# Interface mutations in a minibinder against an S1 family peptidase

The starting design was a 65-residue minibinder, modelled with one strand and one helix against an S1 family peptidase from the Pseudomonas aeruginosa group.

Target sequence: MAIEVISKSETSSGSAAWIGHGIALTAAHLFLGASESSTIRVGNGLTWGSAEIIAIDDPAYRDLAILKIDQDSLASLASPTNPVKLCETPIRSGQEVLVASGLTKTVSSTYASPEMTRHSNGDSWAEHLTGYYAPGTSGAAIYDAESGCLGGVVSKRRKTISNSDLQIYSTELVALPQILDFLDSHMQKLH

Starting design: MTVELEFDGPDYRVVLTADPRGEITYRVFKDGEGEITDNPAQQREAERLAEKYRPELLELLEALR

Backbone model:
């Protein structure tokens, strides 16, 4: 799904993943310029609906936000590709994924970062995509290419530059364990 | 000899820099204009990104020696 955060002076654009029950996931950094007067809308390419923030985490660490889609919007936003189910296991380094930015899907592979590899007990999961995606990809759903389940959320794209003219391009992501932990923390508070 | 990590949001860009002495600095720009933003939330994110990625920047700098 597409997402827009609309204020008086600017509009921020990104992507979101609808996981059912009126709940969507997106990148926390989309809301850094937002105020209480800002409005949030989500779109499926045909219609737009409204949403509100349930929870937002630190965009520098777990770049994740939980939205509630307005109940009156759910029927018009439904499509064959929405909502999606979460994966049962994390996406692993080298695993093929699909990235859904708005209406576009692309094929990509995933890699564990050097920090993750150094600190893991041989079981690592991807923190980076090999692609360098357009800015509107923030918050996009990352699907396991084989099963179609949601395994991650796109964060910020990244470029590494050195004086030796070496440039390395990648995209940061929020992995499934971090998604599940954040959801567990906030869904338990419904009681 | 320096090493940089750039991170792009929809409306801003964060640049983390490690100099040859290993000093880490950050700058936050408005998207596409090269102006330093004064948005407090974006500045706080940049500072936190510098904390998170300090070890990686130092490793990259050492690898260039």
């Amino acid at each position: 799904m597409a997402i827009e955060v609309i204020s008086k002076s600017e509009t921020s654009s990104g992507s979101a993943a609808w996981i059912g029950h009126g709940i969507a996931l997106t990148a926390a950094h989309l809301f850094l310029g937002a105020s209480e007067s800002s409005t949030i809308r989500v779109g499926n390419g045909l219609t737009w609906g409204s949403a509100e923030i349930i929870a937002i985490d630190d965009p520098a660490y777990r770049d994740l936000a939980i939205l509630k889609i307005d109940q009156d919007s759910l029927a018009s936003l439904a499509s064959p590709t929405n909502p999606v189910k979460l994966c049962e296991t994390p996406i692993r380094s080298g695993q093929e994924v699909l990235v859904a930015s708005g209406l576009t899907k692309t094929v990509s592979s995933t890699y564990a970062s050097p920090e993750m590899t150094r600190h893991s007990n041989g079981d690592s999961w991807a923190e980076h995509l090999t692609g360098y995606y357009a800015p509107g990809t923030s918050g996009a759903a990352i699907y396991d290419a084989e099963s179609g389940c949601l395994g991650g959320v796109v964060s910020k794209r990244r470029k590494t530059i050195s004086n030796s003219d070496l440039q390395i391009y990648s995209t940061e992501l929020v992995a499934l364990p971090q998604i599940l932990d954040f959801l567990d923390s906030h869904m338990q508070k419904l009681h | 000899m320096t090493v940089e990590l750039e991170f792009d949001g929809p409306d801003y860009r964060v640049v983390l820099t490690a100099d040859p002495r290993g000093e880490i600095t950050y700058r936050v720009f408005k998207d596409g204009e090269g102006e330093i933003t004064d948005n407090p939330a974006q500045q706080r994110e940049a500072e936190r990104l510098a904390e998170k990625y300090r070890p990686e920047l130092l490793e990259l700098l050492e690898a260039l020696r």

The binder's first strand paired with target Arg157, Lys159 and Ile161 through backbone hydrogen bonds. The following loop met target Ser12, His29 and Leu30, while the helix covered target Leu32 and the loop from Asp58 to Tyr61. All structures and outcomes here came from computation, and none was measured in an assay. Each candidate was built on and compared with the reference, the best design up to that point.

## 1. Glu6Val and Gln42Met

Binder Glu6, in the first strand, paired with target Lys159 through its backbone, formed a salt bridge to it and also touched Ile161. Gln42, in the binder's helix, only grazed target Leu32. The effect of the two mutations was to weaken predicted binding. No reliable pose emerged. Loss of the salt bridge was a plausible cause, although neither mutation was tested alone.

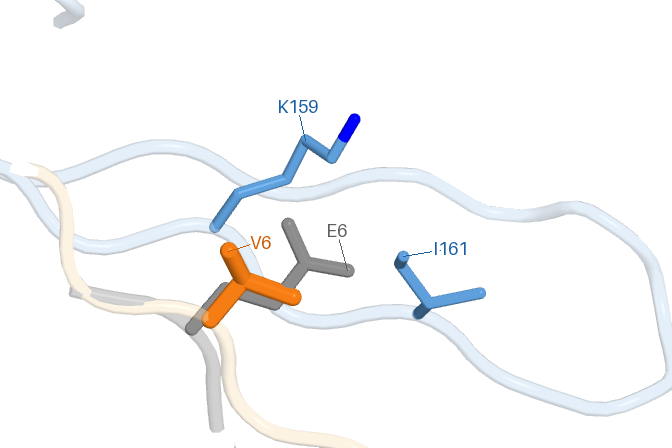
Glu6Val beside target Lys159 and Ile161, with the old side chain in gray, the new one in orange and target residues in blue. In every panel, a dashed line is a polar contact in that particular model; the text goes by what most predictions agree on, which may be fewer bonds.

## 2. Ala41Glu and Glu45Ala

Both binder helix residues rested on target Leu32, and Glu45 also touched target Pro59 and Ala60 and formed a salt bridge with Lys156. Relative to the reference, this candidate reduced modelled binding. Its placement was uncertain. Shortening residue 45 may have uncovered a largely nonpolar patch, and the new charge at 41 may have suited that patch poorly.

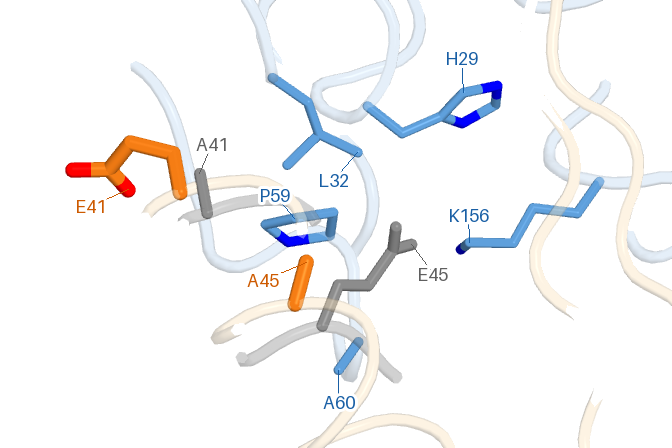
Glu45Ala and Ala41Glu with target His29, Leu32, Pro59, Ala60 and Lys156.

## 3. Asp11Asn and Lys52Arg

Binder loop residue Asp11 hydrogen-bonded to target Ser12 but lay near the like charge of Glu10. On the binder's helix, Lys52 bonded to the backbone of target Ala60 and leaned on Tyr61. As for predicted binding, the pair helped, and the candidate became the reference.

Asn11 kept the Ser12 bond and added one to the backbone of target Thr11. Arg52 retained the lysine's contacts and also bonded to the Tyr61 backbone. Relief of charge repulsion, arginine's additional hydrogen-bond donors, or both could account for the gain.

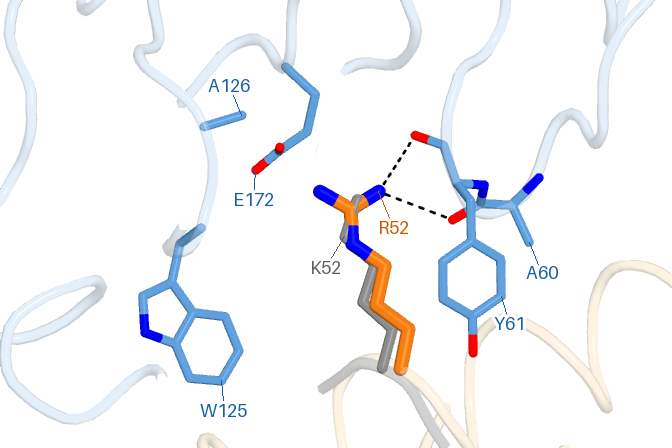
Lys52Arg with target Ala60, Tyr61, Trp125, Ala126 and Glu172.

## 4. Leu5Phe and Asn39Asp

Leu5, in the binder's first strand, lay against target Arg158 and Thr160, while binder loop residue Asn39 scarcely reached target Gly33. What these mutations did to computed binding was weaken it sharply. The complex could not be modelled with confidence. A rigid ring may have crowded the paired strands, but the added charge at 39 could also have contributed.

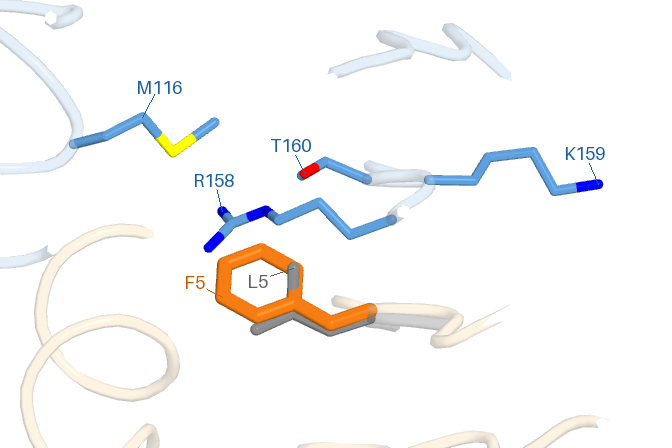
Leu5Phe laid onto the reference pose, near target Met116, Arg158, Lys159 and Thr160.

## 5. Gly9Ile

Gly9, at the end of the binder's first strand, made marginal contact with target His29. Compared with the reference, the candidate left predicted binding essentially unchanged and was not kept. Ile9 packed against target His29, Leu32 and Lys156, but binder Ala41 lost its contact with Leu32, and binder Glu45 approached the like charge of target Asp58. The gains and losses may have cancelled.

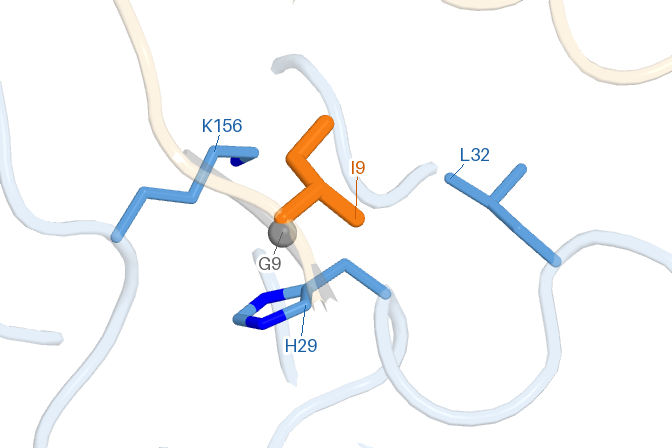
Gly9Ile among target His29, Leu32 and Lys156.

## 6. Pro10Val and Glu56Gln

Binder loop residue Pro10 sat against target Ser12, His29 and Leu30. Glu56, on the binder's helix, touched target Trp125 and formed a salt bridge with Arg158. In terms of expected binding, the pair did considerable harm. No dependable pose was found. Proline may have held the loop in shape, and neutral glutamine could not preserve the salt bridge, but the two effects were not separated.

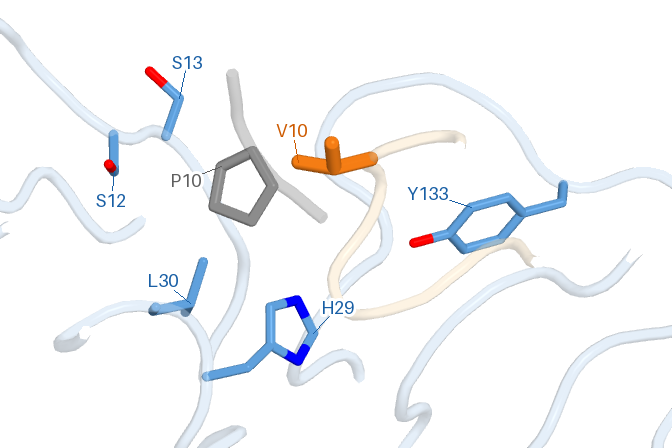
Pro10Val superimposed on the reference pose, near target Ser12, His29 and Leu30.

## 7. Arg52Phe

Binder Arg52 hydrogen-bonded to the backbones of target Ala60 and Tyr61 and packed against the latter. The effect of Arg52Phe was to weaken predicted binding greatly. The binder's position was left unresolved. Phenylalanine has no side-chain donor, which suggested that this target loop needed the hydrogen bonding that lysine and arginine both supplied.

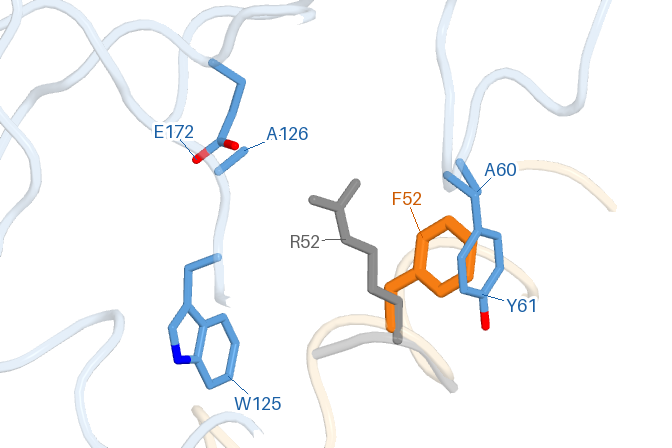
Arg52Phe laid onto the reference pose, near target Ala60, Tyr61 and Trp125.

## 8. Glu4Asn and Gln42Asp

Binder strand residue Glu4 shared a backbone hydrogen bond with target Ile161, and binder Gln42 brushed target Leu32. Against the reference, this candidate showed far lower computed binding. It gave no trustworthy pose, and the earlier contacts did not explain the drop. Asparagine tends to be poor in strands and aspartate in helices, so either may have destabilized the binder.

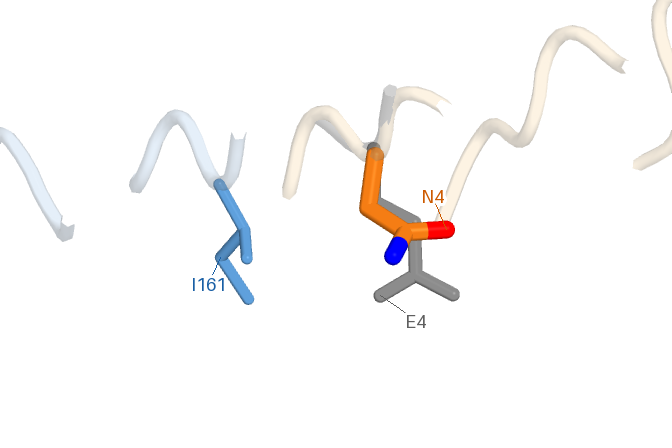
Glu4Asn superimposed on the reference pose, beside target Ile161.

## 9. Leu60Arg

Leu60, late in the binder's helix, only just reached target Thr160. As for predicted binding, Leu60Arg helped greatly, and the candidate became the reference. Arg60 packed against Thr160, although it lay near the like charge of target Arg158, and binder Pro10 lost contact with target His29. The longer side chain may have covered the target strand better, but the contacts only partly explained so large a gain.

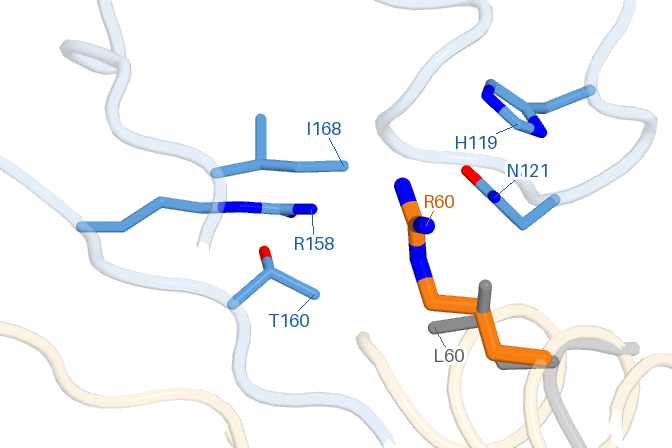
Leu60Arg with target His119, Asn121, Arg158, Thr160 and Ile168.

## 10. Leu5Pro

Binder Leu5 touched target Arg158 and Thr160 from between two residues that paired with the target's backbone. What Leu5Pro did to modelled binding was weaken it severely. No clear binding mode remained. Proline lacks an amide hydrogen and restricts the backbone, so it probably distorted the binder's strand.

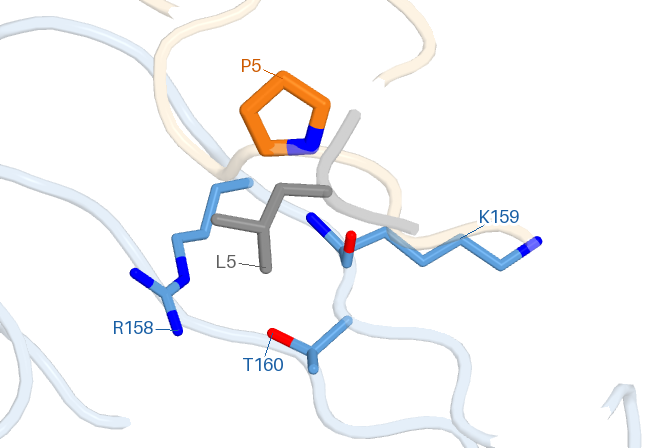
Leu5Pro laid onto the reference pose, beside target Arg158, Lys159 and Thr160.

## 11. Glu59Ser

In the reference, binder helix residue Glu59 skimmed target His119 and Ser120. The candidate made essentially no difference to predicted binding and was not carried forward. Ser59 had no consistent contact with the target, suggesting a peripheral position that contributed little.

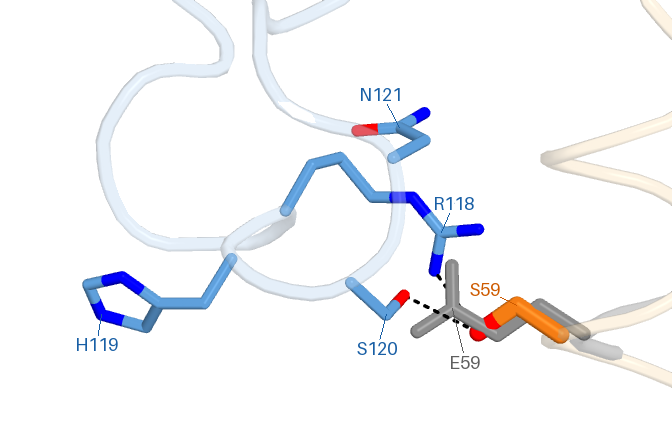
Glu59Ser near target Arg118, His119, Ser120 and Asn121.

## 12. Arg48Lys

Arg48, on the binder's helix, lay against target Asp58 and Tyr61 and formed a salt bridge with the aspartate. For computed binding, the mutation proved very damaging. The binder could not be placed reliably. Because the charge was preserved, the site probably depended on arginine's reach or its flat guanidinium group, which can engage a carboxylate while resting on an aromatic ring.

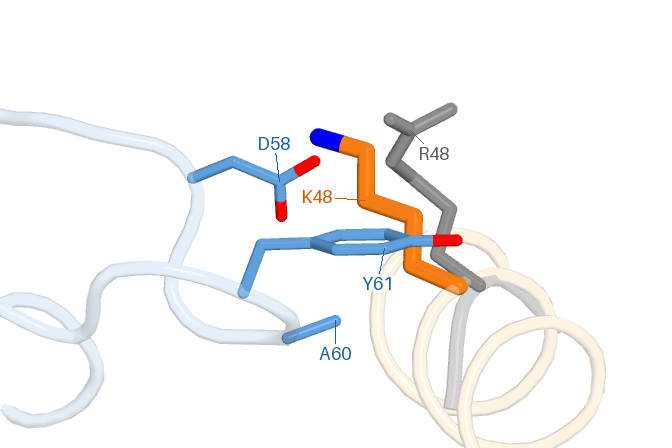
Arg48Lys superimposed on the reference pose, with target Asp58, Ala60 and Tyr61.

## 13. Phe7Lys and Glu45Phe

Binder strand residue Phe7 packed against target Lys156 and Arg158. Binder Glu45 touched target Leu32, Pro59 and Ala60 and formed a salt bridge with Lys156. The joint effect of the mutations was to weaken predicted binding greatly.

The pose shifted, and backbone bonds to target Ile161 and Asn163 were lost. Lys7 only grazed target Ser12, His29, Leu32 and Ser138, whereas Phe45 packed against Leu32, Pro59, Ala60 and Lys156. Repulsion between Lys7 and the basic target strand was a plausible cause, though this candidate did not isolate it.

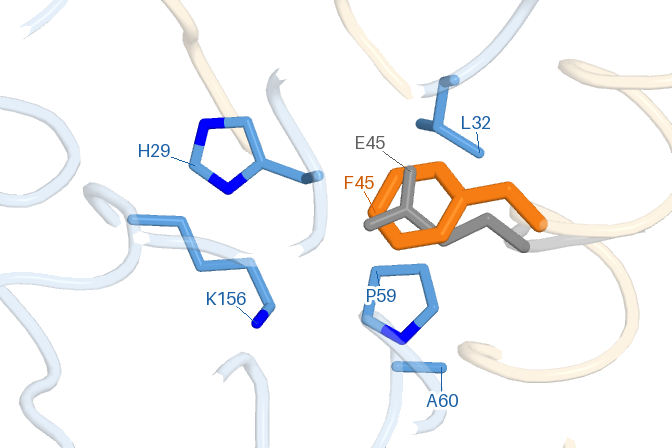
Glu45Phe with target His29, Leu32, Pro59, Ala60 and Lys156.

## 14. Glu45Tyr

Binder Glu45, with its salt bridge to target Lys156 and contacts with Leu32, Pro59 and Ala60, was here replaced alone. Relative to the reference, the candidate improved modelled binding, and it became the new reference.

Tyr45 packed against all four target residues, suggesting that covering this patch mattered more than the salt bridge. Elsewhere, binder Tyr12 left target Leu32 and hydrogen-bonded to Glu10, which may also have helped. The gain came despite binder Ala41 and Arg48 losing some packing and Arg52 lying near the like charge of target Lys156.

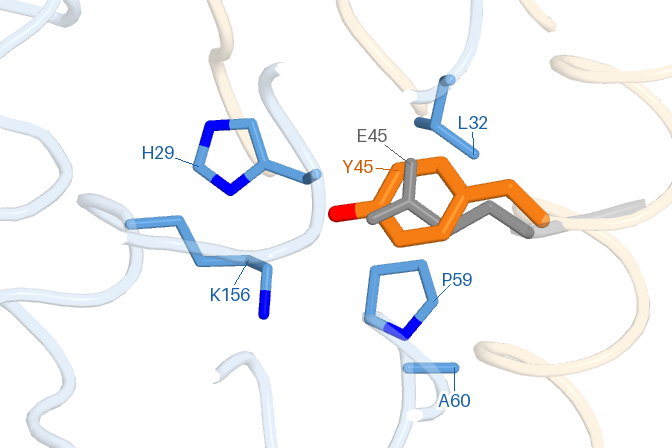
Glu45Tyr with target His29, Leu32, Pro59, Ala60 and Lys156.

## 15. Phe7Gly

Binder Phe7 still rested against target Lys156 and Arg158. As for expected binding, removing its side chain hurt greatly. Gly7 made only glancing contact with target His29 and Ser138, and the strand slipped: binder Thr2 paired with target Ile161 instead of Asn163, and binder Glu4 with target Lys159 instead of Ile161. Both candidates lacking Phe7 shifted, so the ring probably fixed the strand's register.

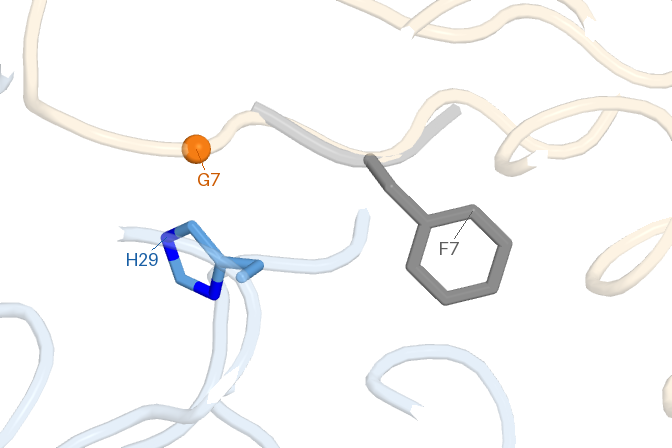
Phe7Gly near target His29, with the old binder laid onto the new pose.

## 16. Leu5Asp

Binder Leu5 provided nonpolar contact with target Arg158 and Thr160. What Leu5Asp did to predicted binding was weaken it. Asp5 formed a salt bridge with Arg158 and a hydrogen bond with Thr160, but binder Thr2 lost its backbone bond to target Asn163, and binder Tyr12 let go of target Glu10. The new polar contacts apparently did not repay the lost packing and aspartate's poor fit to strands.

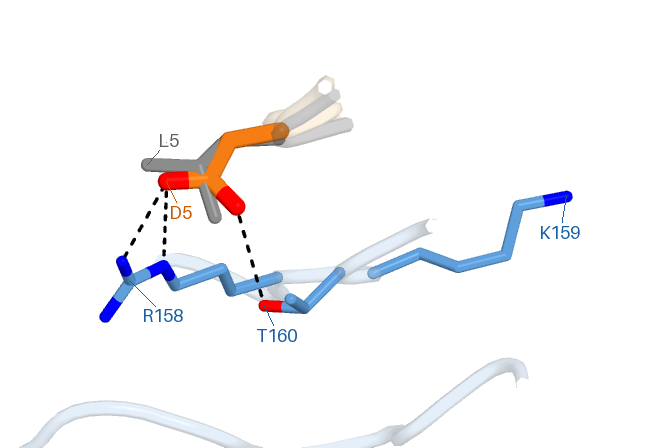
Leu5Asp beside target Arg158, Lys159 and Thr160.

## The final design and the target's preferences

The best design was candidate 14, which carried Asp11Asn, Glu45Tyr, Lys52Arg and Leu60Arg. Its predicted binding was far better than that of the starting design, and its interface was modelled with confidence.

Final design: MTVELEFDGPNYRVVLTADPRGEITYRVFKDGEGEITDNPAQQRYAERLAERYRPELLERLEALR

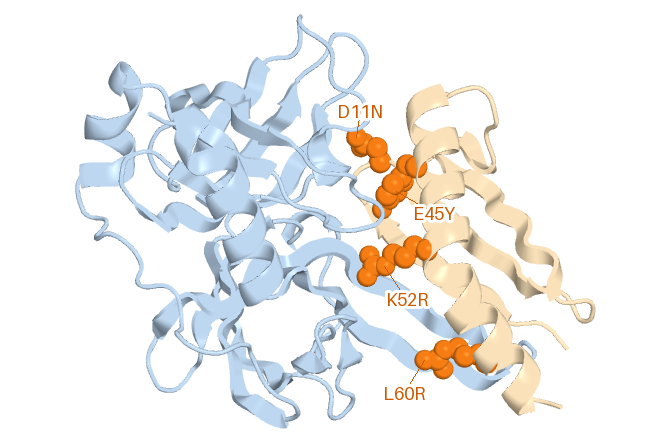
The whole final complex, with the target in pale blue, the binder in pale orange and side chains that differ from the start as orange spheres.

The predictions favored a regular binder strand paired with the target from Arg157 to Asn163. It carried leucine at position 5, an aromatic ring at 7, and acidic residues at 6 and 8 opposite target Lys159 and Arg157. In the next binder loop they favored Pro10 and a neutral Asn11, although both were varied only alongside other mutations.

On the binder's helix, they favored tyrosine at 45 over the patch around target Leu32, arginine at 48 for target Asp58, a long hydrogen-bond donor at 52 for the backbone of target Ala60 and Tyr61, and arginine at 60 against target Thr160. The substitutions at binder positions 9 and 59 made little difference.

The predictions argued against proline or aspartate at binder position 5, removal of the ring at 7, lysine at 48 and phenylalanine at 52. Charge pairing alone was a poor guide: predicted binding fell when position 5 traded packing for a salt bridge, and rose when position 45 gave up a salt bridge for aromatic packing.